Shaping a minibinder for a SUKH-4 family immunity protein

How does a small protein cover a greasy patch without neglecting the polar groups around it? That was the problem posed by this site on a SUKH-4 family immunity protein from Paenibacillus. A helix presented L102, F106, V110 and F113, while nearby strands offered backbone groups, the amide of N97 and the broad ring of W126.

The target sequence, possibly one domain of the protein, was: MKRVVVYDPDLVRSVNLPEKVEACLLKEGIPLIEPADAVLGVRFQSFADMGLLHAGERKLLPIGYEWEPESAILGLAQGSGHLCSFHPASGQSGFVNSDIRLFLLFLSCVRSFTASHSEGDQVTIWTAEEMRE

The starting binder, 67 residues long, was: MKRIDAKLIGVTAEEIAKMSEEEKQKYAKKLAKKYDANVIALIITKSGKAYIILQRKDGEVLVIDLN

Backbone model:
Amino acid sequence: MKRVVVYDPDLVRSVNLPEKVEACLLKEGIPLIEPADAVLGVRFQSFADMGLLHAGERKLLPIGYEWEPESAILGLAQGSGHLCSFHPASGQSGFVNSDIRLFLLFLSCVRSFTASHSEGDQVTIWTAEEMRE
Amino acid sequence: MKRIDAKLIGVTAEEIAKMSEEEKQKYAKKLAKKYDANVIALIITKSGKAYIILQRKDGEVLVIDLN
Repeated sequence: MKRVVVYDPDLVRSVNLPEKVEACLLKEGIPLIEPADAVLGVRFQSFADMGLLHAGERKLLPIGYEWEPESAILGLAQGSGHLCSFHPASGQSGFVNSDIRLFLLFLSCVRSFTASHSEGDQVTIWTAEEMRE
Repeated sequence: MKRIDAKLIGVTAEEIAKMSEEEKQKYAKKLAKKYDANVIALIITKSGKAYIILQRKDGEVLVIDLN
């Protein structure tokens, strides 16, 4: 059985995520990634002691980070379940993906690509804000 | 994962390497609109090869080889 992150069920349910997104966190499980295996610096963990993040009027459920927890926290937006980044130093947030399940697939594809290219050690993610609009 | 010939998008690895961060962001927005993508990653290897991996909103992942 693969190791997964244990999220607090009460906290997860408090943000009214889409059913499939909630199940991804609570039933299917989000993978616990060792630092050496991180893709794009992305790792997932529980932030139970932190509670919800507030990016302006937006509430985010913290679920992971990019590179360092102090640099960028990955969170799921209350209601929509959109994956967002939150930058503690500036208090700014940005859109990352519409669905954590799609983001996990994307990371898997990047990992597979870089594994087949022995020299791939620099990766940059660019997400256009509101690409859907 | 599908591959797209860079000649179809008109940008090469050399052109990407010369772009500022602002130019890269503008280019990524154009690609996102063209391919209906939520996420775009630029991969640059130590040997100087460049690739773009993007994910469309429906989940399809495309690879653009810029070399």

Binder strands lay against the target helix, and the binder's second helix rested on W126. Every structure and every change in binding here came from a computer model judging predicted interfaces, and none was measured. Each round made substitutions in the template, meaning the best design so far. Residues numbered above 67 belong to the target, and the others to the binder unless I say otherwise.

Round one, K2R + A41V, was computed to be favorable and became the template. Position 2 made no lasting contact with either side chain. On the first strand, A41 had touched only F106, whereas valine also reached I125 and the target's L40. Better filling of this hydrophobic spot is the likely explanation, although valine was not tested alone.

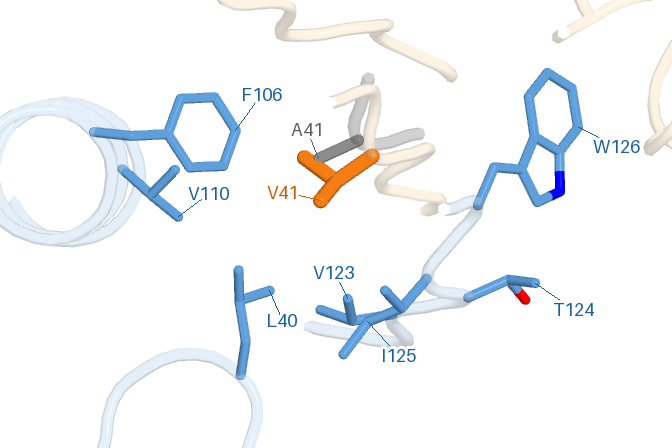
A41V is shown near target L40, F106 and I125, with the old side chain gray, the new one orange and target residues blue. The close-ups each come from a single predicted structure, whose polar contacts are dashed; the description keeps to bonds found in a majority of the models.

Round two tried K49R + Y51K, and the pair was predicted to be severely harmful. On the second strand, K49 had only grazed E119, but Y51 had lain against F113 and H117. Lysine is a poor stand-in for a ring on an aromatic surface, which may have mattered. The model could no longer place the binder reliably, so there were no new contacts to examine.

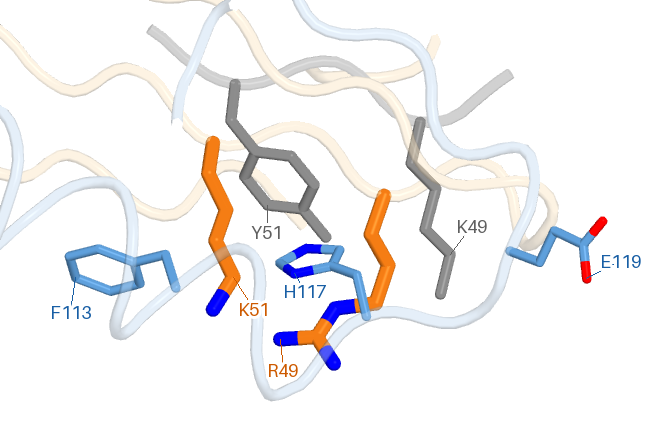
Y51K and K49R are shown with target F113, H117 and E119.

Next came K24Q + I43P, which was computed to be unfavorable. Glutamine still met W126 and proline still met F113, although loop residue K46 lost touch with G120. Those contacts explain little. Proline lacks a backbone NH and fits strands badly, so I suspect it disturbed the first strand.

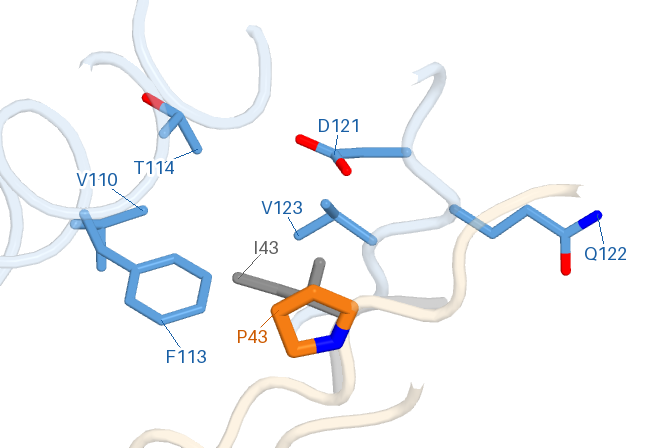
I43P is shown near target V110, F113, T114 and V123.

In round four, K24L + N38L was predicted to be harmful. Leucine 24 stayed on W126. At the start of the first strand, N38 had touched F95 and N97 and hydrogen-bonded to S98; leucine kept only F95 and added a backbone bond to A128. Other binder residues gained contact with M131, so the contacts gave no clear cause, and the template stood.

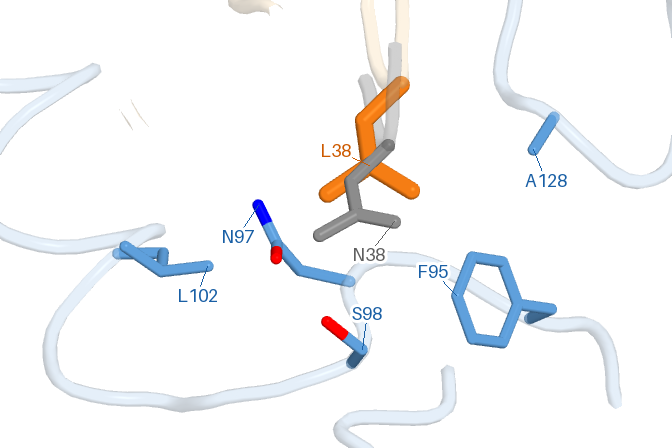
N38L is shown with target F95, N97, S98 and A128.

N38I + V39N, in round five, was computed to be favorable and was carried forward. Isoleucine gave up the S98 bond and only brushed the target. Asparagine 39 kept valine's contact with F106 and added a hydrogen bond to the backbone of V96, while K29 formed a salt bridge with E130. An amide plausibly suits this boundary between ring and backbone, though the two substitutions cannot be separated.

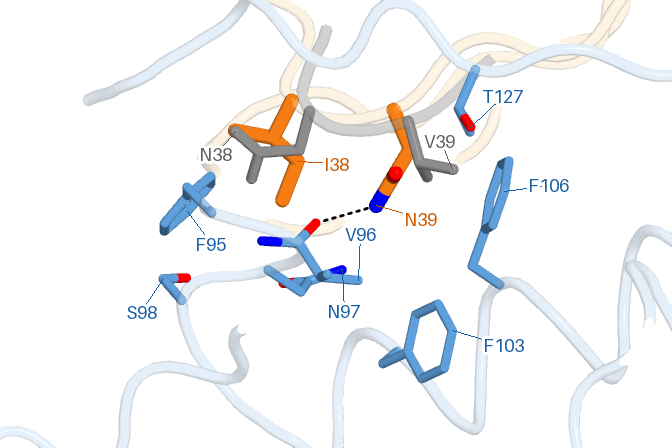
N38I and V39N are shown near target V96, N97, S98 and F106.

Round six made one substitution, A28L, which was predicted to be helpful and joined the template. From the second helix, alanine had reached only W126. Leucine extended to T127, and E21 and I44 also settled against W126. The larger side chain probably completed a hydrophobic seat for the tryptophan.

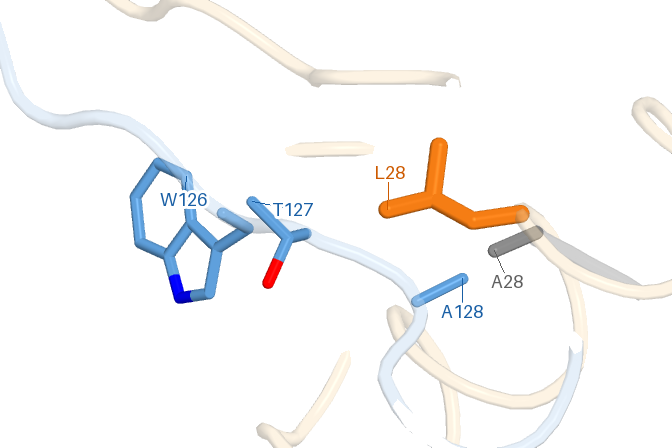
A28L is shown with target W126, T127 and A128.

L28M + L42I followed and was predicted to be harmless, with no real gain, so the template stayed. Methionine kept W126 and T127 and reached A128 as well. In the first strand, isoleucine 42 preserved leucine's packing and backbone bond with W126. Both positions seemed to tolerate a hydrophobic residue of similar size.

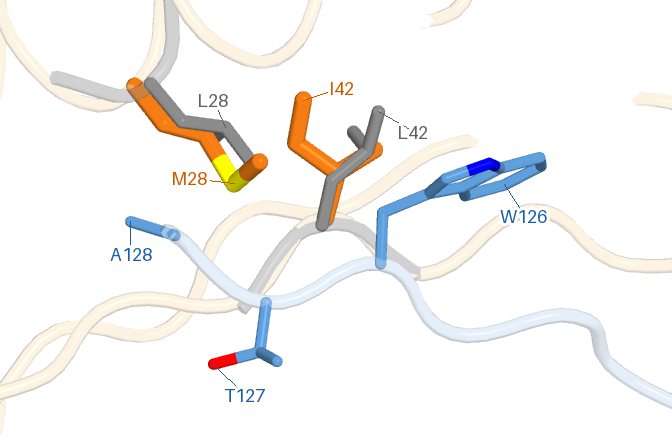
L28M and L42I are shown beside target W126, T127 and A128.

For G59L, in round eight, the computed effect was strongly unfavorable. Glycine, at the start of the third strand, had lightly touched L102 and L105. Leucine found no stable partner, and N39 lost a hydrogen bond it had been making to N97. Glycine can adopt backbone angles that leucine resists, so the turn into this strand may have needed it.

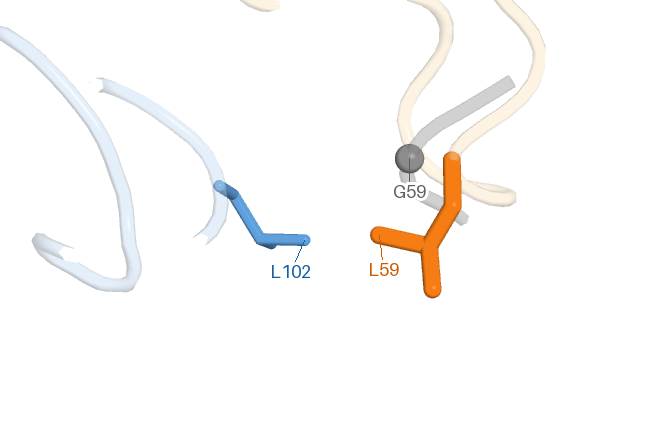
G59L is shown near target L102.

Round nine, N39Y + I40P, was predicted to be very harmful. Tyrosine spread across V96, F103, F106, A128 and the target's L40, but forfeited asparagine's hydrogen bonds to V96 and N97. Proline lost the contact that binder I40 had made with M131, and V41 left I125. Lost polar bonds, a distorted strand or both could have outweighed the extra packing.

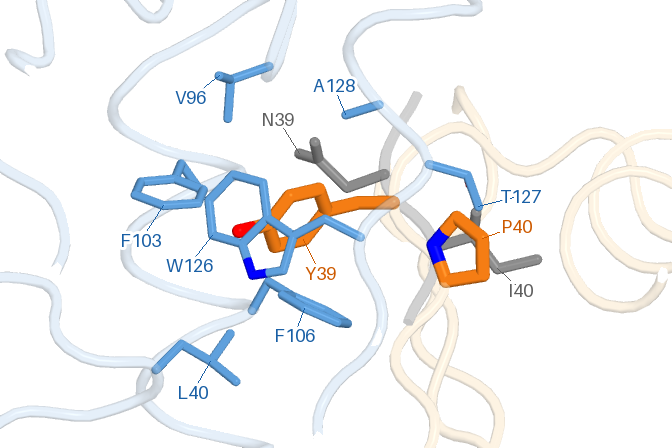
N39Y and I40P are shown among target L40, V96, F103, F106, W126 and A128.

With V41A + Q55F, the computed result was strongly unfavorable. Alanine retreated to F106 alone. On the second strand, Q55 had packed against L102 and F106 while hydrogen-bonding to N97 and the L102 backbone. Phenylalanine kept the packing and added L105, but could make neither bond, and N39 lost its bond to V96. The pair apparently weakened both the hydrophobic center and its polar rim.

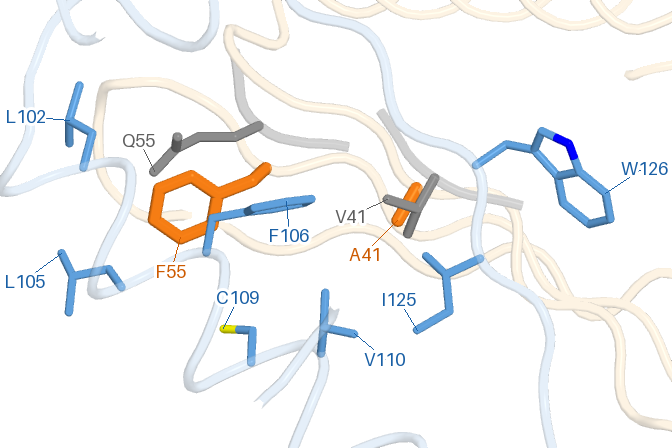
Q55F and V41A are shown with target L102, L105, F106 and I125.

Round eleven brought I40V + I44L to the first strand, a pair predicted to be harmful. Valine still touched M131 and gained a backbone bond to A128, while leucine kept isoleucine's T124 backbone bond and W126 contact. The losses lay elsewhere: N39 with N97, I43 with T114 and K46 with D121. These conservative swaps may have shifted the strand's fit.

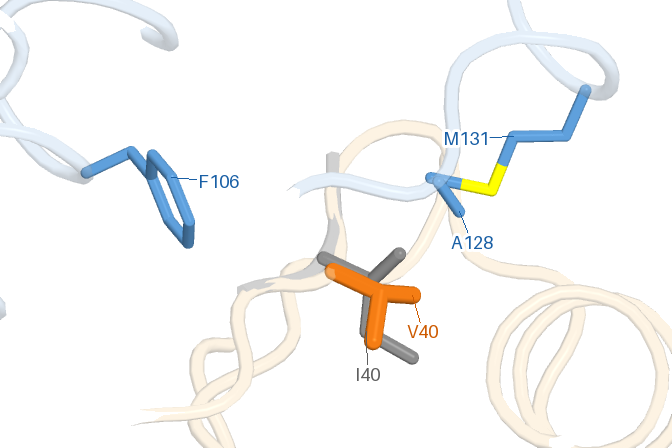
I40V is shown near target F106, A128 and M131.

K57S + V63L was computed to be favorable in round twelve and became the template. Serine, like lysine, only skimmed L102 from a loop. On the third strand, leucine took over valine's contact with F113, while I43 returned to F113 and I53 to F106. Snugger packing on the target helix is a reasonable reading, though removing the lysine's charge may also have contributed.

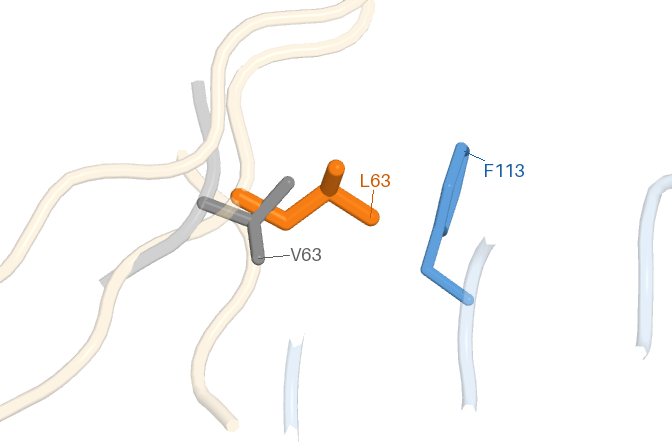
V63L is shown against target F113.

Round thirteen, N39G + L42I, was predicted to be harmful. Glycine lost the hydrogen bonds to V96 and N97 and most of the contact with F106. Isoleucine 42 packed and bonded with W126, where this template's leucine had only grazed T124. Since L42I had been tolerated alongside L28M, the missing asparagine is the likelier cause.

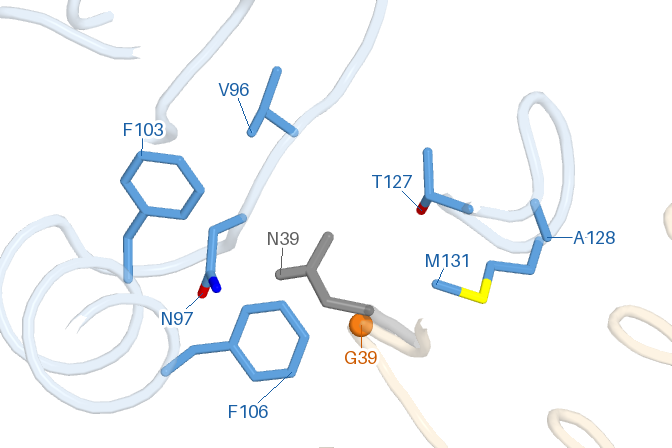
N39G is shown near target V96, N97 and F106.

The computed effect of K30R + I44E was essentially neutral, and the pair was not kept. Position 30, in the second helix, remained off the target. I44 had only brushed Q122 in this template, whereas glutamate made a backbone bond to T124 and both packed and hydrogen-bonded with W126. The position seemed to accept a charge without profiting from it.

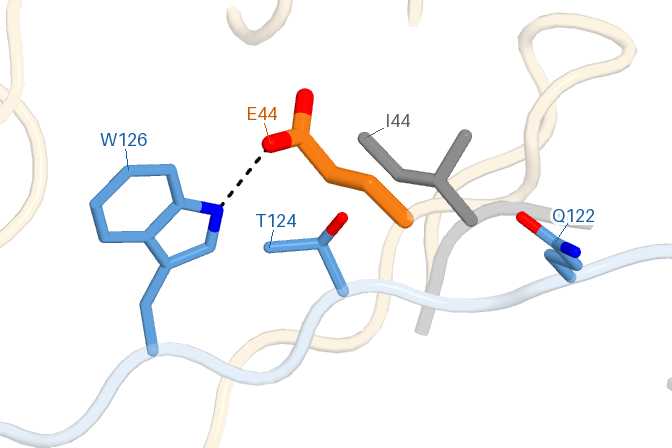
I44E is shown with target Q122, T124 and W126.

On its own, L54R was computed to be unfavorable in round fifteen. Leucine and arginine alike made only glancing contact with F106, so the interface does not explain the result. Strand side chains alternate sides, and with I53 and Q55 facing the target, the new charge may have pointed into the binder's own core.

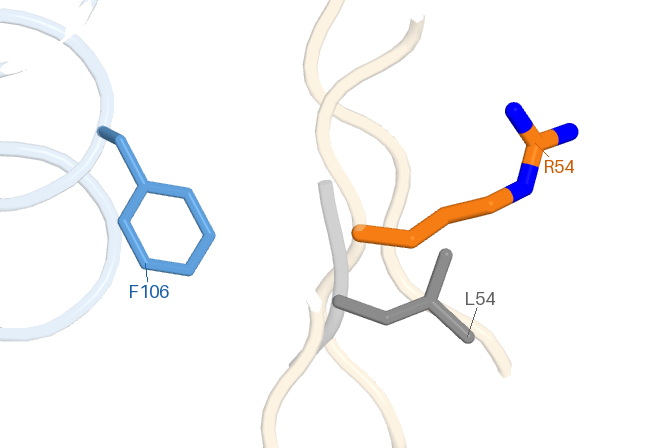
L54R is shown near target F106.

Round sixteen, Y27L, was predicted to be helpful and entered the template. Neither side chain at this second-helix position held on to the target, and the only new contact was I43 with T114. Any benefit was presumably indirect, perhaps through the way the helix sat within the binder.

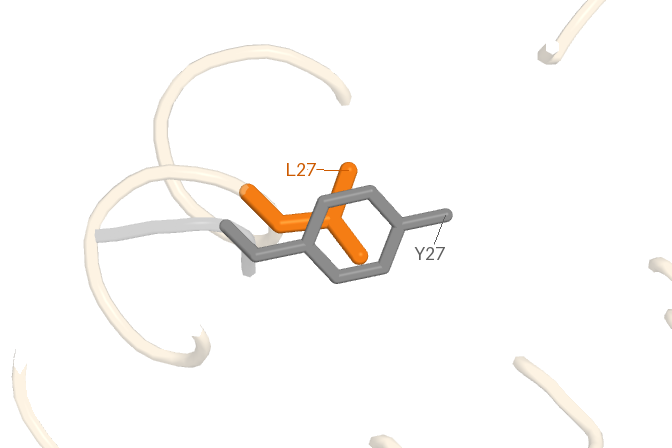
Y27L is shown with no target residue close enough to draw.

Then came K24M + Q55F, computed to be unfavorable. Methionine stayed on W126, but E21 lost a hydrogen bond to that ring and I44 lost its packing there. Phenylalanine lay on F106, C109 and V110, again sacrificing glutamine's bonds to N97 and L102. That repeated loss suggests the amide mattered, though Q55F was never tried alone and every pair replacing K24 also fell short.

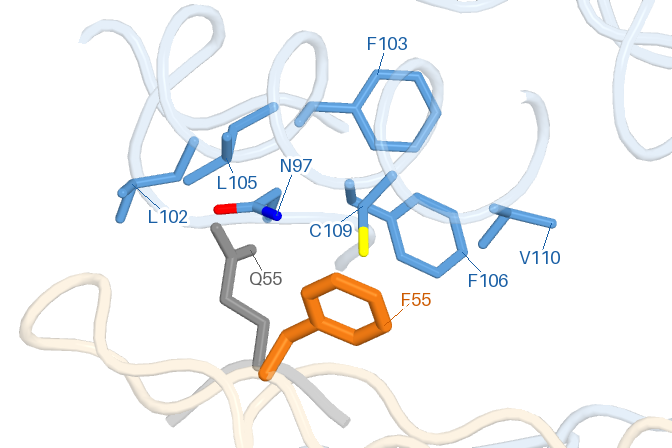
Q55F is shown among target N97, L102, F106, C109 and V110.

In round eighteen, Y51T was predicted to be harmful. Threonine still touched F113, as tyrosine had, but a small polar side chain presumably covered the ring less well. That reading also fits the earlier setback involving lysine here.

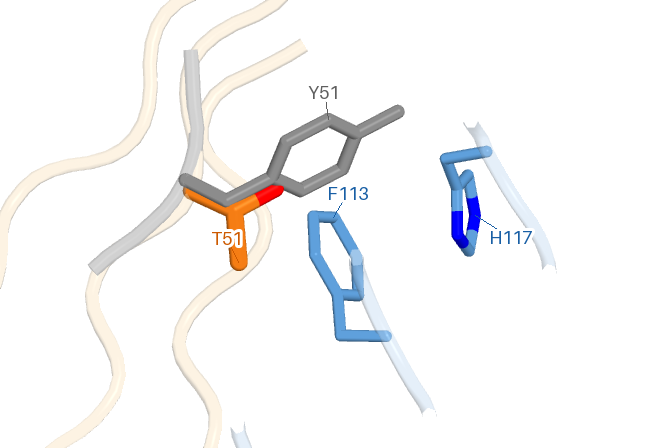
Y51T is shown with target F113 and H117.

The best design was therefore the template from round sixteen, carrying K2R + Y27L + A28L + N38I + V39N + A41V + K57S + V63L. Its computed binding was far more favorable than that of the start, and its interface was modelled with confidence.

Its sequence was: MRRIDAKLIGVTAEEIAKMSEEEKQKLLKKLAKKYDAINIVLIITKSGKAYIILQRSDGEVLLIDLN

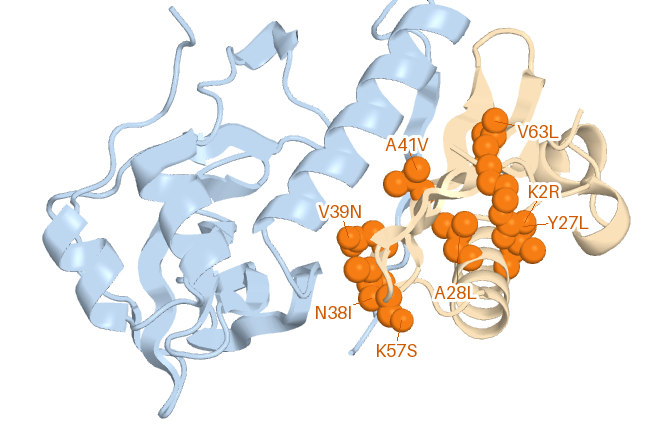
The whole final complex is shown with the target pale blue, the binder pale orange and side chains that differ from the start as orange spheres.

So what does this target want? The predictions favor hydrophobic cover for its helix: valine at binder position 41 against F106, isoleucine at 53 across F106, V110 and F113, and tyrosine at 51 with leucine at 63 on F113. At the polar rim they favor amides, with N39 bonding to the V96 backbone and N97, and Q55 to N97 and the L102 backbone. Around W126 they favor a leucine-sized side chain at 28, with K24 retained and an intact first strand pairing with the target backbone through 42 and 44.

Away from the main contacts, the predictions favor glycine at 59 and leucines at 27 and 54. They argue against prolines in the first strand, lysine or threonine at 51, and trading either amide for an aromatic ring, though several of these lessons rest on paired substitutions. In the modelled complexes, added packing did not pay where it cost the hydrogen bonds of those amides.